User: My target is a fungal mitochondrial GTP:AMP phosphotransferase: MIIVGAPGVGKGTHTERLLNRYPQLSSVSSGDLLRENVRKKTRIGKEAEALMNRGELVPDNVILRLIRNALHPDTSFILDGFPRNAQQAAQLDKLIPINLAIHVHTPFEIIMDRITNRWVHPPSGRTYNTTFNPPKVEGKDDATGEKLVQRDDDKPEVWKARLSQFEESAKPLLQHYEKMGVLWRVEGNSSDEISPKIFEEFDKKFGK

The starting nanobody is: EVQLVESGGGLVQAGGSLRLSCVASGIDISDNDLAWYRQPPGNERDWVATILGSKPYYADSVKGRFTVSRDNAKNTLYLQMNSLEPEDTATYYCWDQPHDIWGQGTLVTVSS

Co-folded model of the target and the binder:
Amino acid sequence: MIIVGAPGVGKGTHTERLLNRYPQLSSVSSGDLLRENVRKKTRIGKEAEALMNRGELVPDNVILRLIRNALHPDTSFILDGFPRNAQQAAQLDKLIPINLAIHVHTPFEIIMDRITNRWVHPPSGRTYNTTFNPPKVEGKDDATGEKLVQRDDDKPEVWKARLSQFEESAKPLLQHYEKMGVLWRVEGNSSDEISPKIFEEFDKKFGK
Amino acid sequence: EVQLVESGGGLVQAGGSLRLSCVASGIDISDNDLAWYRQPPGNERDWVATILGSKPYYADSVKGRFTVSRDNAKNTLYLQMNSLEPEDTATYYCWDQPHDIWGQGTLVTVSS
Repeated sequence: MIIVGAPGVGKGTHTERLLNRYPQLSSVSSGDLLRENVRKKTRIGKEAEALMNRGELVPDNVILRLIRNALHPDTSFILDGFPRNAQQAAQLDKLIPINLAIHVHTPFEIIMDRITNRWVHPPSGRTYNTTFNPPKVEGKDDATGEKLVQRDDDKPEVWKARLSQFEESAKPLLQHYEKMGVLWRVEGNSSDEISPKIFEEFDKKFGK
Repeated sequence: EVQLVESGGGLVQAGGSLRLSCVASGIDISDNDLAWYRQPPGNERDWVATILGSKPYYADSVKGRFTVSRDNAKNTLYLQMNSLEPEDTATYYCWDQPHDIWGQGTLVTVSS
């Protein structure tokens, strides 16, 4: 299975909760597979490392070989980091078809509330939210007492454009899985609201 | 698939210049909160510069000499280092804050 959603919808949180709830389920990350194979100096890892040392992107066929080698018979998995587009999804279907694609959606207004309340400490990257994760002293970093800043592009018009661009780029991927009859959409304002819906749908499709 | 790869380090004489690059593969770092850190030999990692949106932020020790920038079309973060001093000798790392991913580093050695 895969999970698809815009930046900030909590894909990682849902993956973690699924893994904790369903012991038969494992996570397969294309990036983790790549790093592990490079570290272990496998044949595929050496091939990928040579490409990266030349400043080249690792091609889809190498990524697919990593995924193929990580698959075990009779295991259930969540695939992360691949596919990211319809072409990659079509290539993955030749190897192993995805049986559930979850599209996680959070309303624009909720995303904007999170972004407009976001503050950052530039030296550390520590991030605060004045509503649900405020600093101890207004406008100051908890560890250093140094000033917090907002990004100059944390504005509604900028984020509306970013989210629209994500939706347009993700549309062919989502349409691919919709045509296969494996796409399921879920909407909510928080991970806590969305997770029960995911568990109910997972139990319905795969539960006993 | 997900890597940050630094390049452009090397040996340079004091007063010289270098331009470091950090190229992302397997992730899109466009408009992310991005930073440069450095680790001098035998010392702790120090913050160098951060870019948030279009605005750069610098450590006092490099302000006026270093410039951080990005090219979203090339998925690349840059650090232009001018007027280099022996104290700038370190391994330089790039960091993508949203994914918490570090590059492997590029060594800069500034000789007197």

How does it sit?

Advisor: All structures and binding outcomes here are computer predictions, not measurements. Numbering is sequential, with no antibody scheme.

In the binder's CDR1, Asp31 and Asp33 form salt bridges with target Arg162 and Arg151, respectively. Binder Trp47, Thr50, Leu52 and Tyr57 gather around target Pro122, while CDR3 rests against target Ser124 and Gly125.

User: The first candidate has G26L and Y57M. Gly26 in CDR1 grazes target Leu57 and Arg84; Tyr57 in CDR2 lies against target Pro122 and Val149. Is binding gained or reduced?

Advisor: Greatly reduced, the prediction says, and no reliable pose emerges. Losing the aromatic packing may be responsible, but neither mutation is tested alone. The starting design remains the parent.

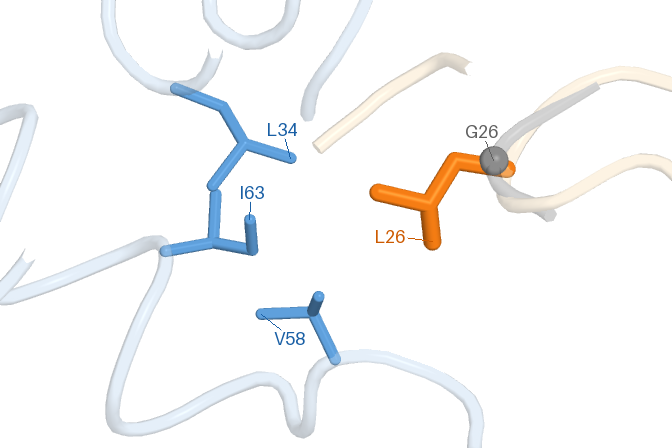
G26L overlaid near target Leu34, Val58 and Ile63, with the old residue gray, the new orange and the target's blue. Each close-up shows one of several predicted models, with close polar atoms joined by dashes; a bond that most other predictions lack is treated as absent in the text.

User: Next come I27N and N32L in CDR1, where Ile27 brushes target Arg84 and Asn32 brushes target Arg151. Is binding lower or higher afterwards?

Advisor: Predicted binding is higher, so this becomes the parent. Asn27 has no lasting contact, and Leu32 still only brushes Arg151. The pose shifts, and binder Glu1 gains bonds to target Ser29, Arg35 and Arg84, suggesting an indirect benefit.

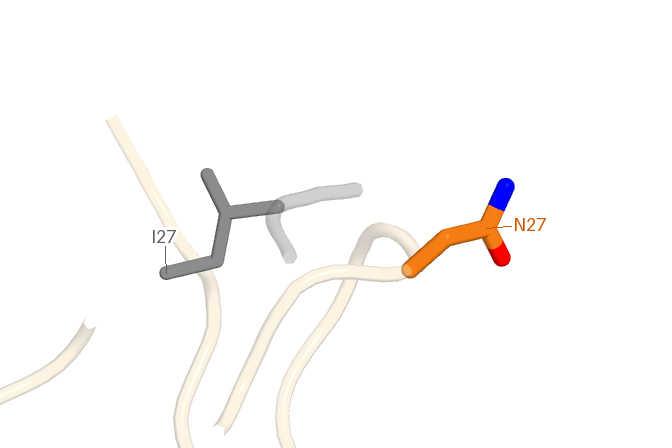
I27N in overlay, with no target residue close enough to draw.

User: Is binding impaired by L32F with T50D? Leu32 skims target Arg151; Thr50 in CDR2 sits against target Pro122 and hydrogen-bonds to its backbone.

Advisor: Yes, severely in the model, which finds no convincing pose. Aspartate would probably pair poorly with a backbone carbonyl, though phenylalanine's bulk could also interfere. The parent stays.

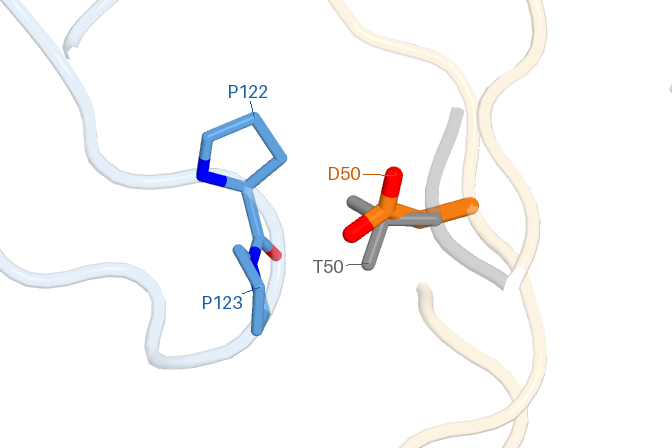
T50D overlaid beside target Pro122 and Pro123.

User: Binder Asp31 salt-bridges target Arg162, and Ile101 in CDR3 grazes target Arg35. Explain whether a candidate with D31E and I101E gains or loses affinity.

Advisor: Neither; predicted affinity is about conserved, and the parent is kept. Glu31 touches Arg162 without the salt bridge. Glu101 gains one with Arg35 but approaches the target's negative Asp80. These effects may cancel.

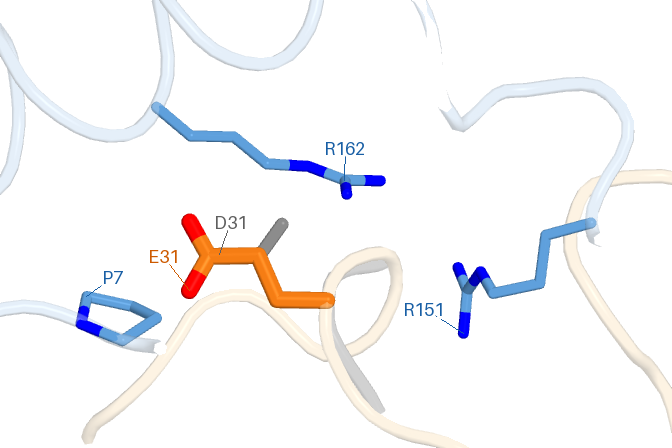
D31E with target Pro7, Arg151 and Arg162.

User: Do L32D and P98D bring about stronger binding than the parent's? Leu32 lightly touches target Arg151, while Pro98 in CDR3 has no consistent partner.

Advisor: No, modelled binding weakens sharply, and both are dropped. There is no dependable pose to explain why; added charge or a looser CDR3 might disturb the loops.

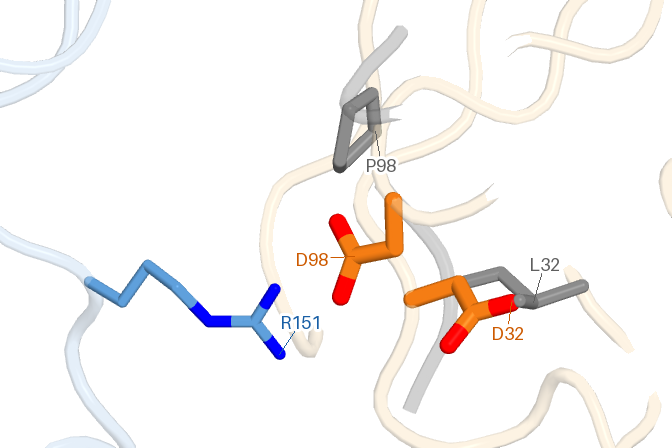
P98D and L32D overlaid, with target Arg151.

User: Binder Asp33 pairs with target Arg151, and binder Thr50 bonds to the backbone of target Pro122. Is binding gained or reduced with D33G and T50N?

Advisor: Much reduced in the prediction, so the parent stands. The candidate cannot be placed reliably, perhaps because two polar anchors change at once.

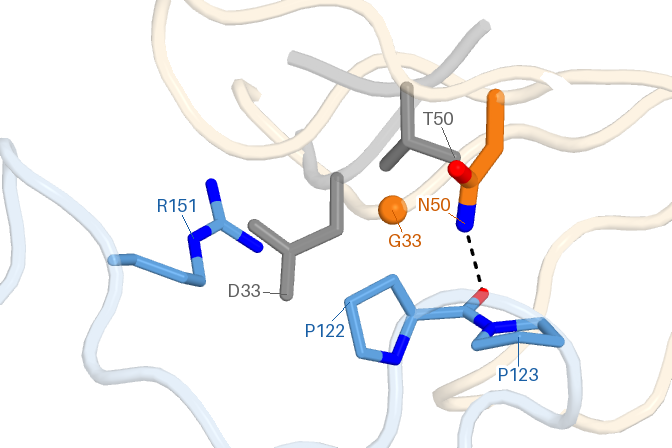
T50N and D33G with target Pro122, Pro123 and Arg151.

User: Is binding lower or higher after T50F and G53P in CDR2? Thr50 holds target Pro122, and Gly53 skims target Arg151, Asp152 and Asp153.

Advisor: Computed binding is far lower, with no trustworthy pose, and neither is kept. Phenylalanine cannot supply threonine's hydroxyl, and proline may distort the loop.

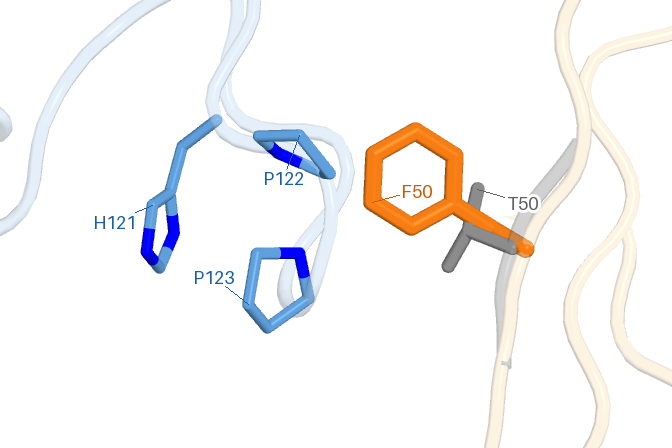
T50F overlaid against target His121, Pro122 and Pro123.

User: Binder Asp31 pairs with target Arg162, while Lys55 in CDR2 just reaches target Asp152. Is binding impaired by D31Y and K55N?

Advisor: Not at all; it is predicted to be enhanced, making this the parent. Tyr31 trades the salt bridge for packing against target Pro7, Trp159 and Arg162, and both it and binder Leu32 gain backbone hydrogen bonds to target Arg151. Asn55 hardly touches Asp152. The ring's broader contact seems the likelier cause, though it is not isolated.

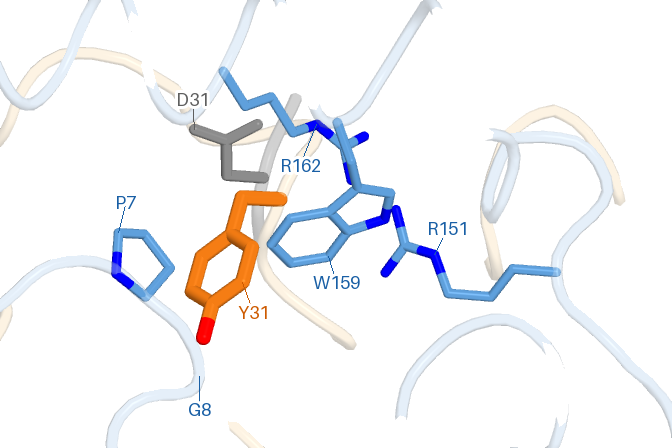
D31Y among target Pro7, Arg151, Trp159 and Arg162.

User: Explain whether N27I with Y31F gains or loses affinity. Asn27 has no regular partner; Tyr31 lies against target Pro7, Trp159 and Arg162.

Advisor: It loses predicted affinity and is set aside. Ile27 makes no lasting contact. Phe31 keeps target Arg151 and Arg162 but loses Pro7 and Trp159, and binder Glu1 loses its bonds to target Ser29 and Arg35. Tyrosine's hydroxyl may help seat the ring, although reverting position 27 could also matter.

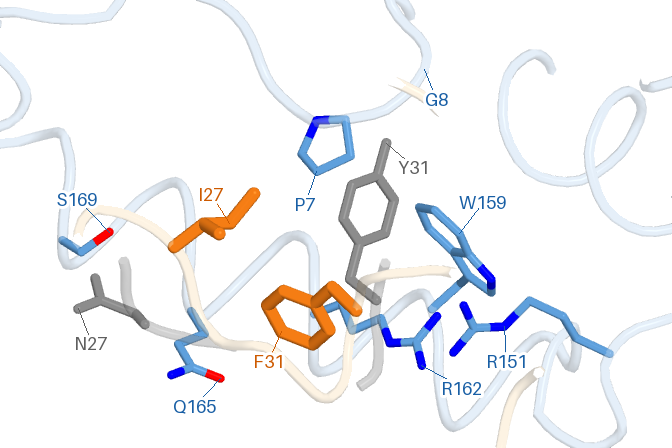
Y31F and N27I with target residues including Pro7, Trp159 and Arg162.

User: Do Y31I and L52H bring about stronger binding? Tyr31 occupies that same patch, and Leu52 in CDR2 covers target Val120 and Pro122.

Advisor: No, expected binding weakens greatly, leaving no credible pose and the parent unchanged. Isoleucine lacks tyrosine's reach, and histidine may be too polar for Leu52's hydrophobic partners.

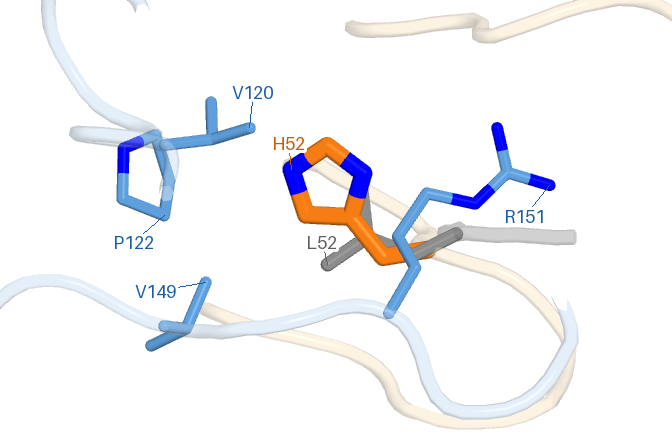
L52H with target Val120, Pro122, Val149 and Arg151.

User: Is binding gained or reduced with Y31K and G53I? Tyr31 meets target Pro7, Trp159 and Arg162; Gly53 grazes target Arg151 through Asp153.

Advisor: Heavily reduced in the model, so neither carries forward. The pose shifts, and Lys31 holds no stable contact, possibly repelled by the target's arginines. Ile53 presses against Arg151 and Asp153, but binder Glu1, Gln3 and Val5 lose contacts.

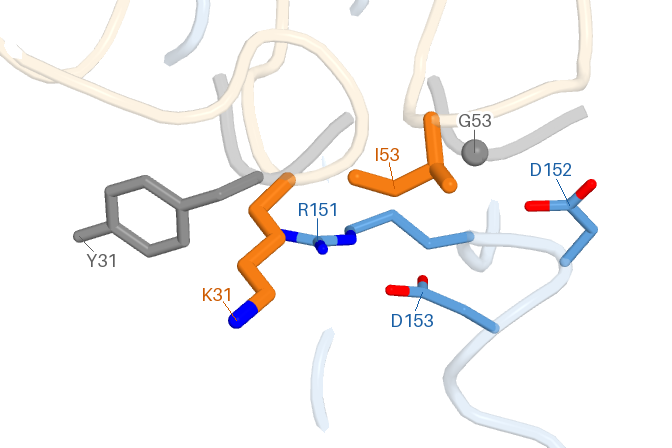
Y31K and G53I in overlay, with target Arg151, Asp152 and Asp153.

User: Besides that ring's packing, binder Tyr31 and Leu32 both make backbone hydrogen bonds to target Arg151. Is binding lower or higher after Y31D and L32D?

Advisor: Far lower, by prediction, and the parent stays. Asp31 restores the salt bridge to target Arg162 but gives up Pro7 and Trp159, while binder Asp32 loses the backbone bond. Charge pairing apparently cannot make up the difference.

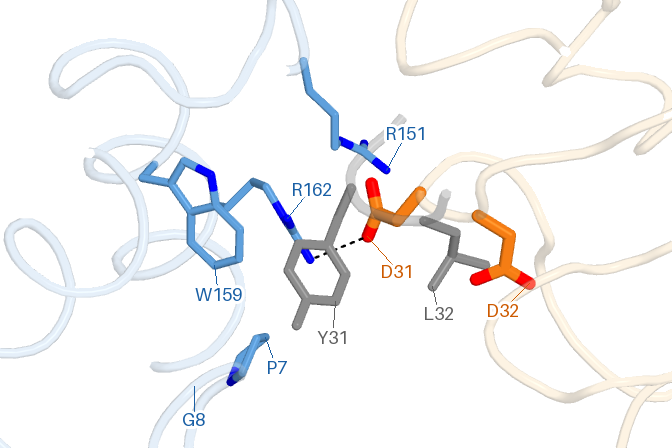
Y31D and L32D with target Pro7, Arg151, Trp159 and Arg162.

User: Is binding impaired by G26Y and P98V? Gly26 brushes target Arg84, and Pro98 has no persistent contact.

Advisor: No, predicted binding is enhanced, and this becomes the parent. Neither new residue steadily touches the target. Elsewhere, binder Gln3 gains packing against target Leu34, and binder Ser30 a hydrogen bond to target Arg162, so the mutations may act through loop shape.

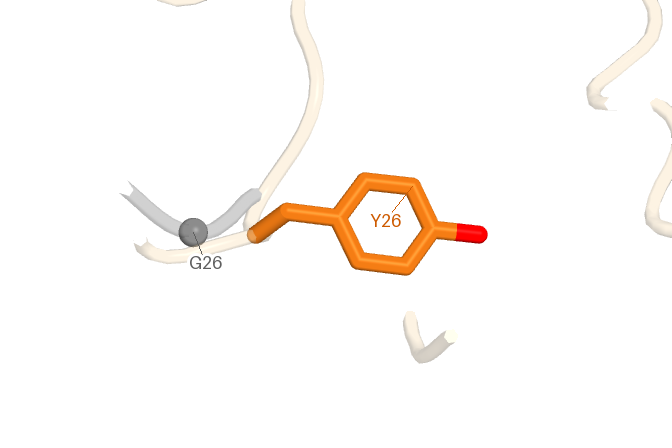
G26Y, with no target residue near enough to show.

User: Binder Leu52 covers target Val120 and Pro122, and Trp95 in CDR3 leans on target Ser124. Explain whether L52I with W95Q gains or loses affinity.

Advisor: It loses computed affinity, so the parent remains. Ile52 keeps both partners and adds target Arg151, whereas Gln95 has no stable contact. That points tentatively to the missing tryptophan.

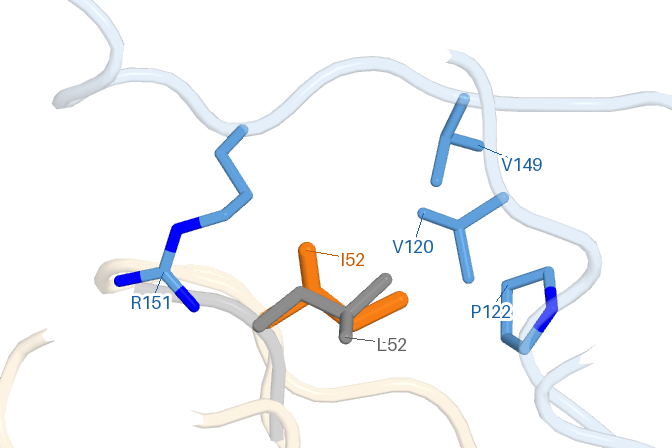
L52I with target Val120, Pro122, Val149 and Arg151.

User: Ser30 in CDR1 hydrogen-bonds to target Arg151 and Arg162, and binder Asn55 now rests on target Asp152. Do S30L and N55G bring about stronger binding?

Advisor: No, modelled binding weakens drastically, with no reliable pose, and both are discarded. Leucine removes a bonding hydroxyl and may crowd the site, while glycine may loosen CDR2.

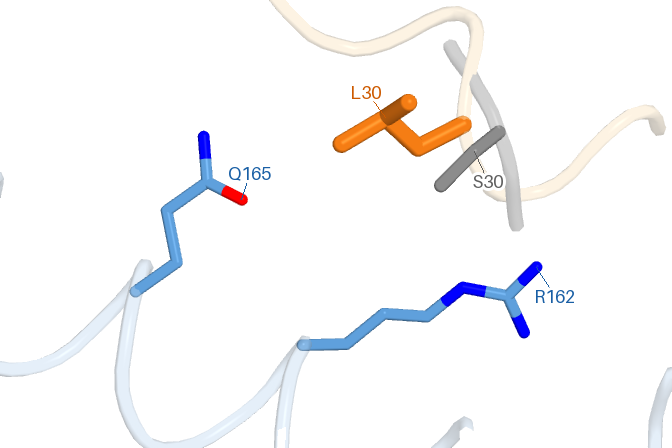
S30L overlaid near target Arg162 and Gln165.

User: Which design comes out best overall?

Advisor: The one carrying G26Y, I27N, D31Y, N32L, K55N and P98V. It is predicted to bind far better than the start, with moderate confidence in its interface.

Its sequence is: EVQLVESGGGLVQAGGSLRLSCVASYNDISYLDLAWYRQPPGNERDWVATILGSNPYYADSVKGRFTVSRDNAKNTLYLQMNSLEPEDTATYYCWDQVHDIWGQGTLVTVSS

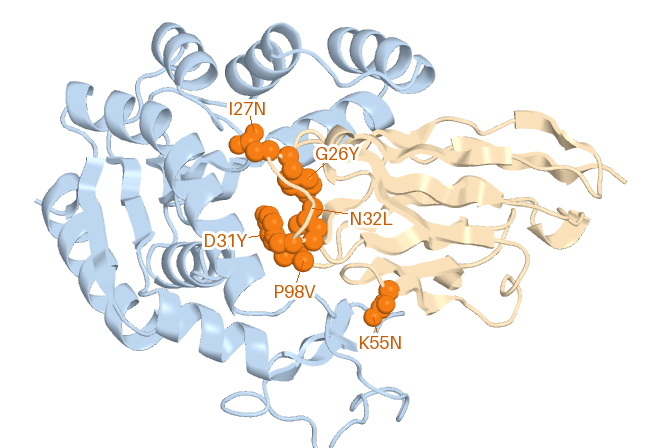
The final complex, with the target pale blue, the binder pale orange and the mutated side chains as orange spheres.

User: What does this target want from a binder?

Advisor: In CDR1, the predictions favor tyrosine at 31 against target Pro7, Trp159 and Arg162. Around it, small polar Ser30, the backbone of Leu32 and acidic Asp33 engage the target's arginines.

Around target Pro122, they favor hydrophobic or aromatic binder residues Trp47, Leu52 and Tyr57, plus compact, hydrogen-bonding Thr50. Binder Ser54 holds target Asp152, binder Trp95 covers target Ser124, and framework Gln3 and Val5 pack around target Leu57.

They argue against aspartate at binder position 32, bulky or rigid residues at 53, and replacing Ser30, Tyr31 or Thr50. Because the mutations all come in pairs, each single-position preference remains an inference.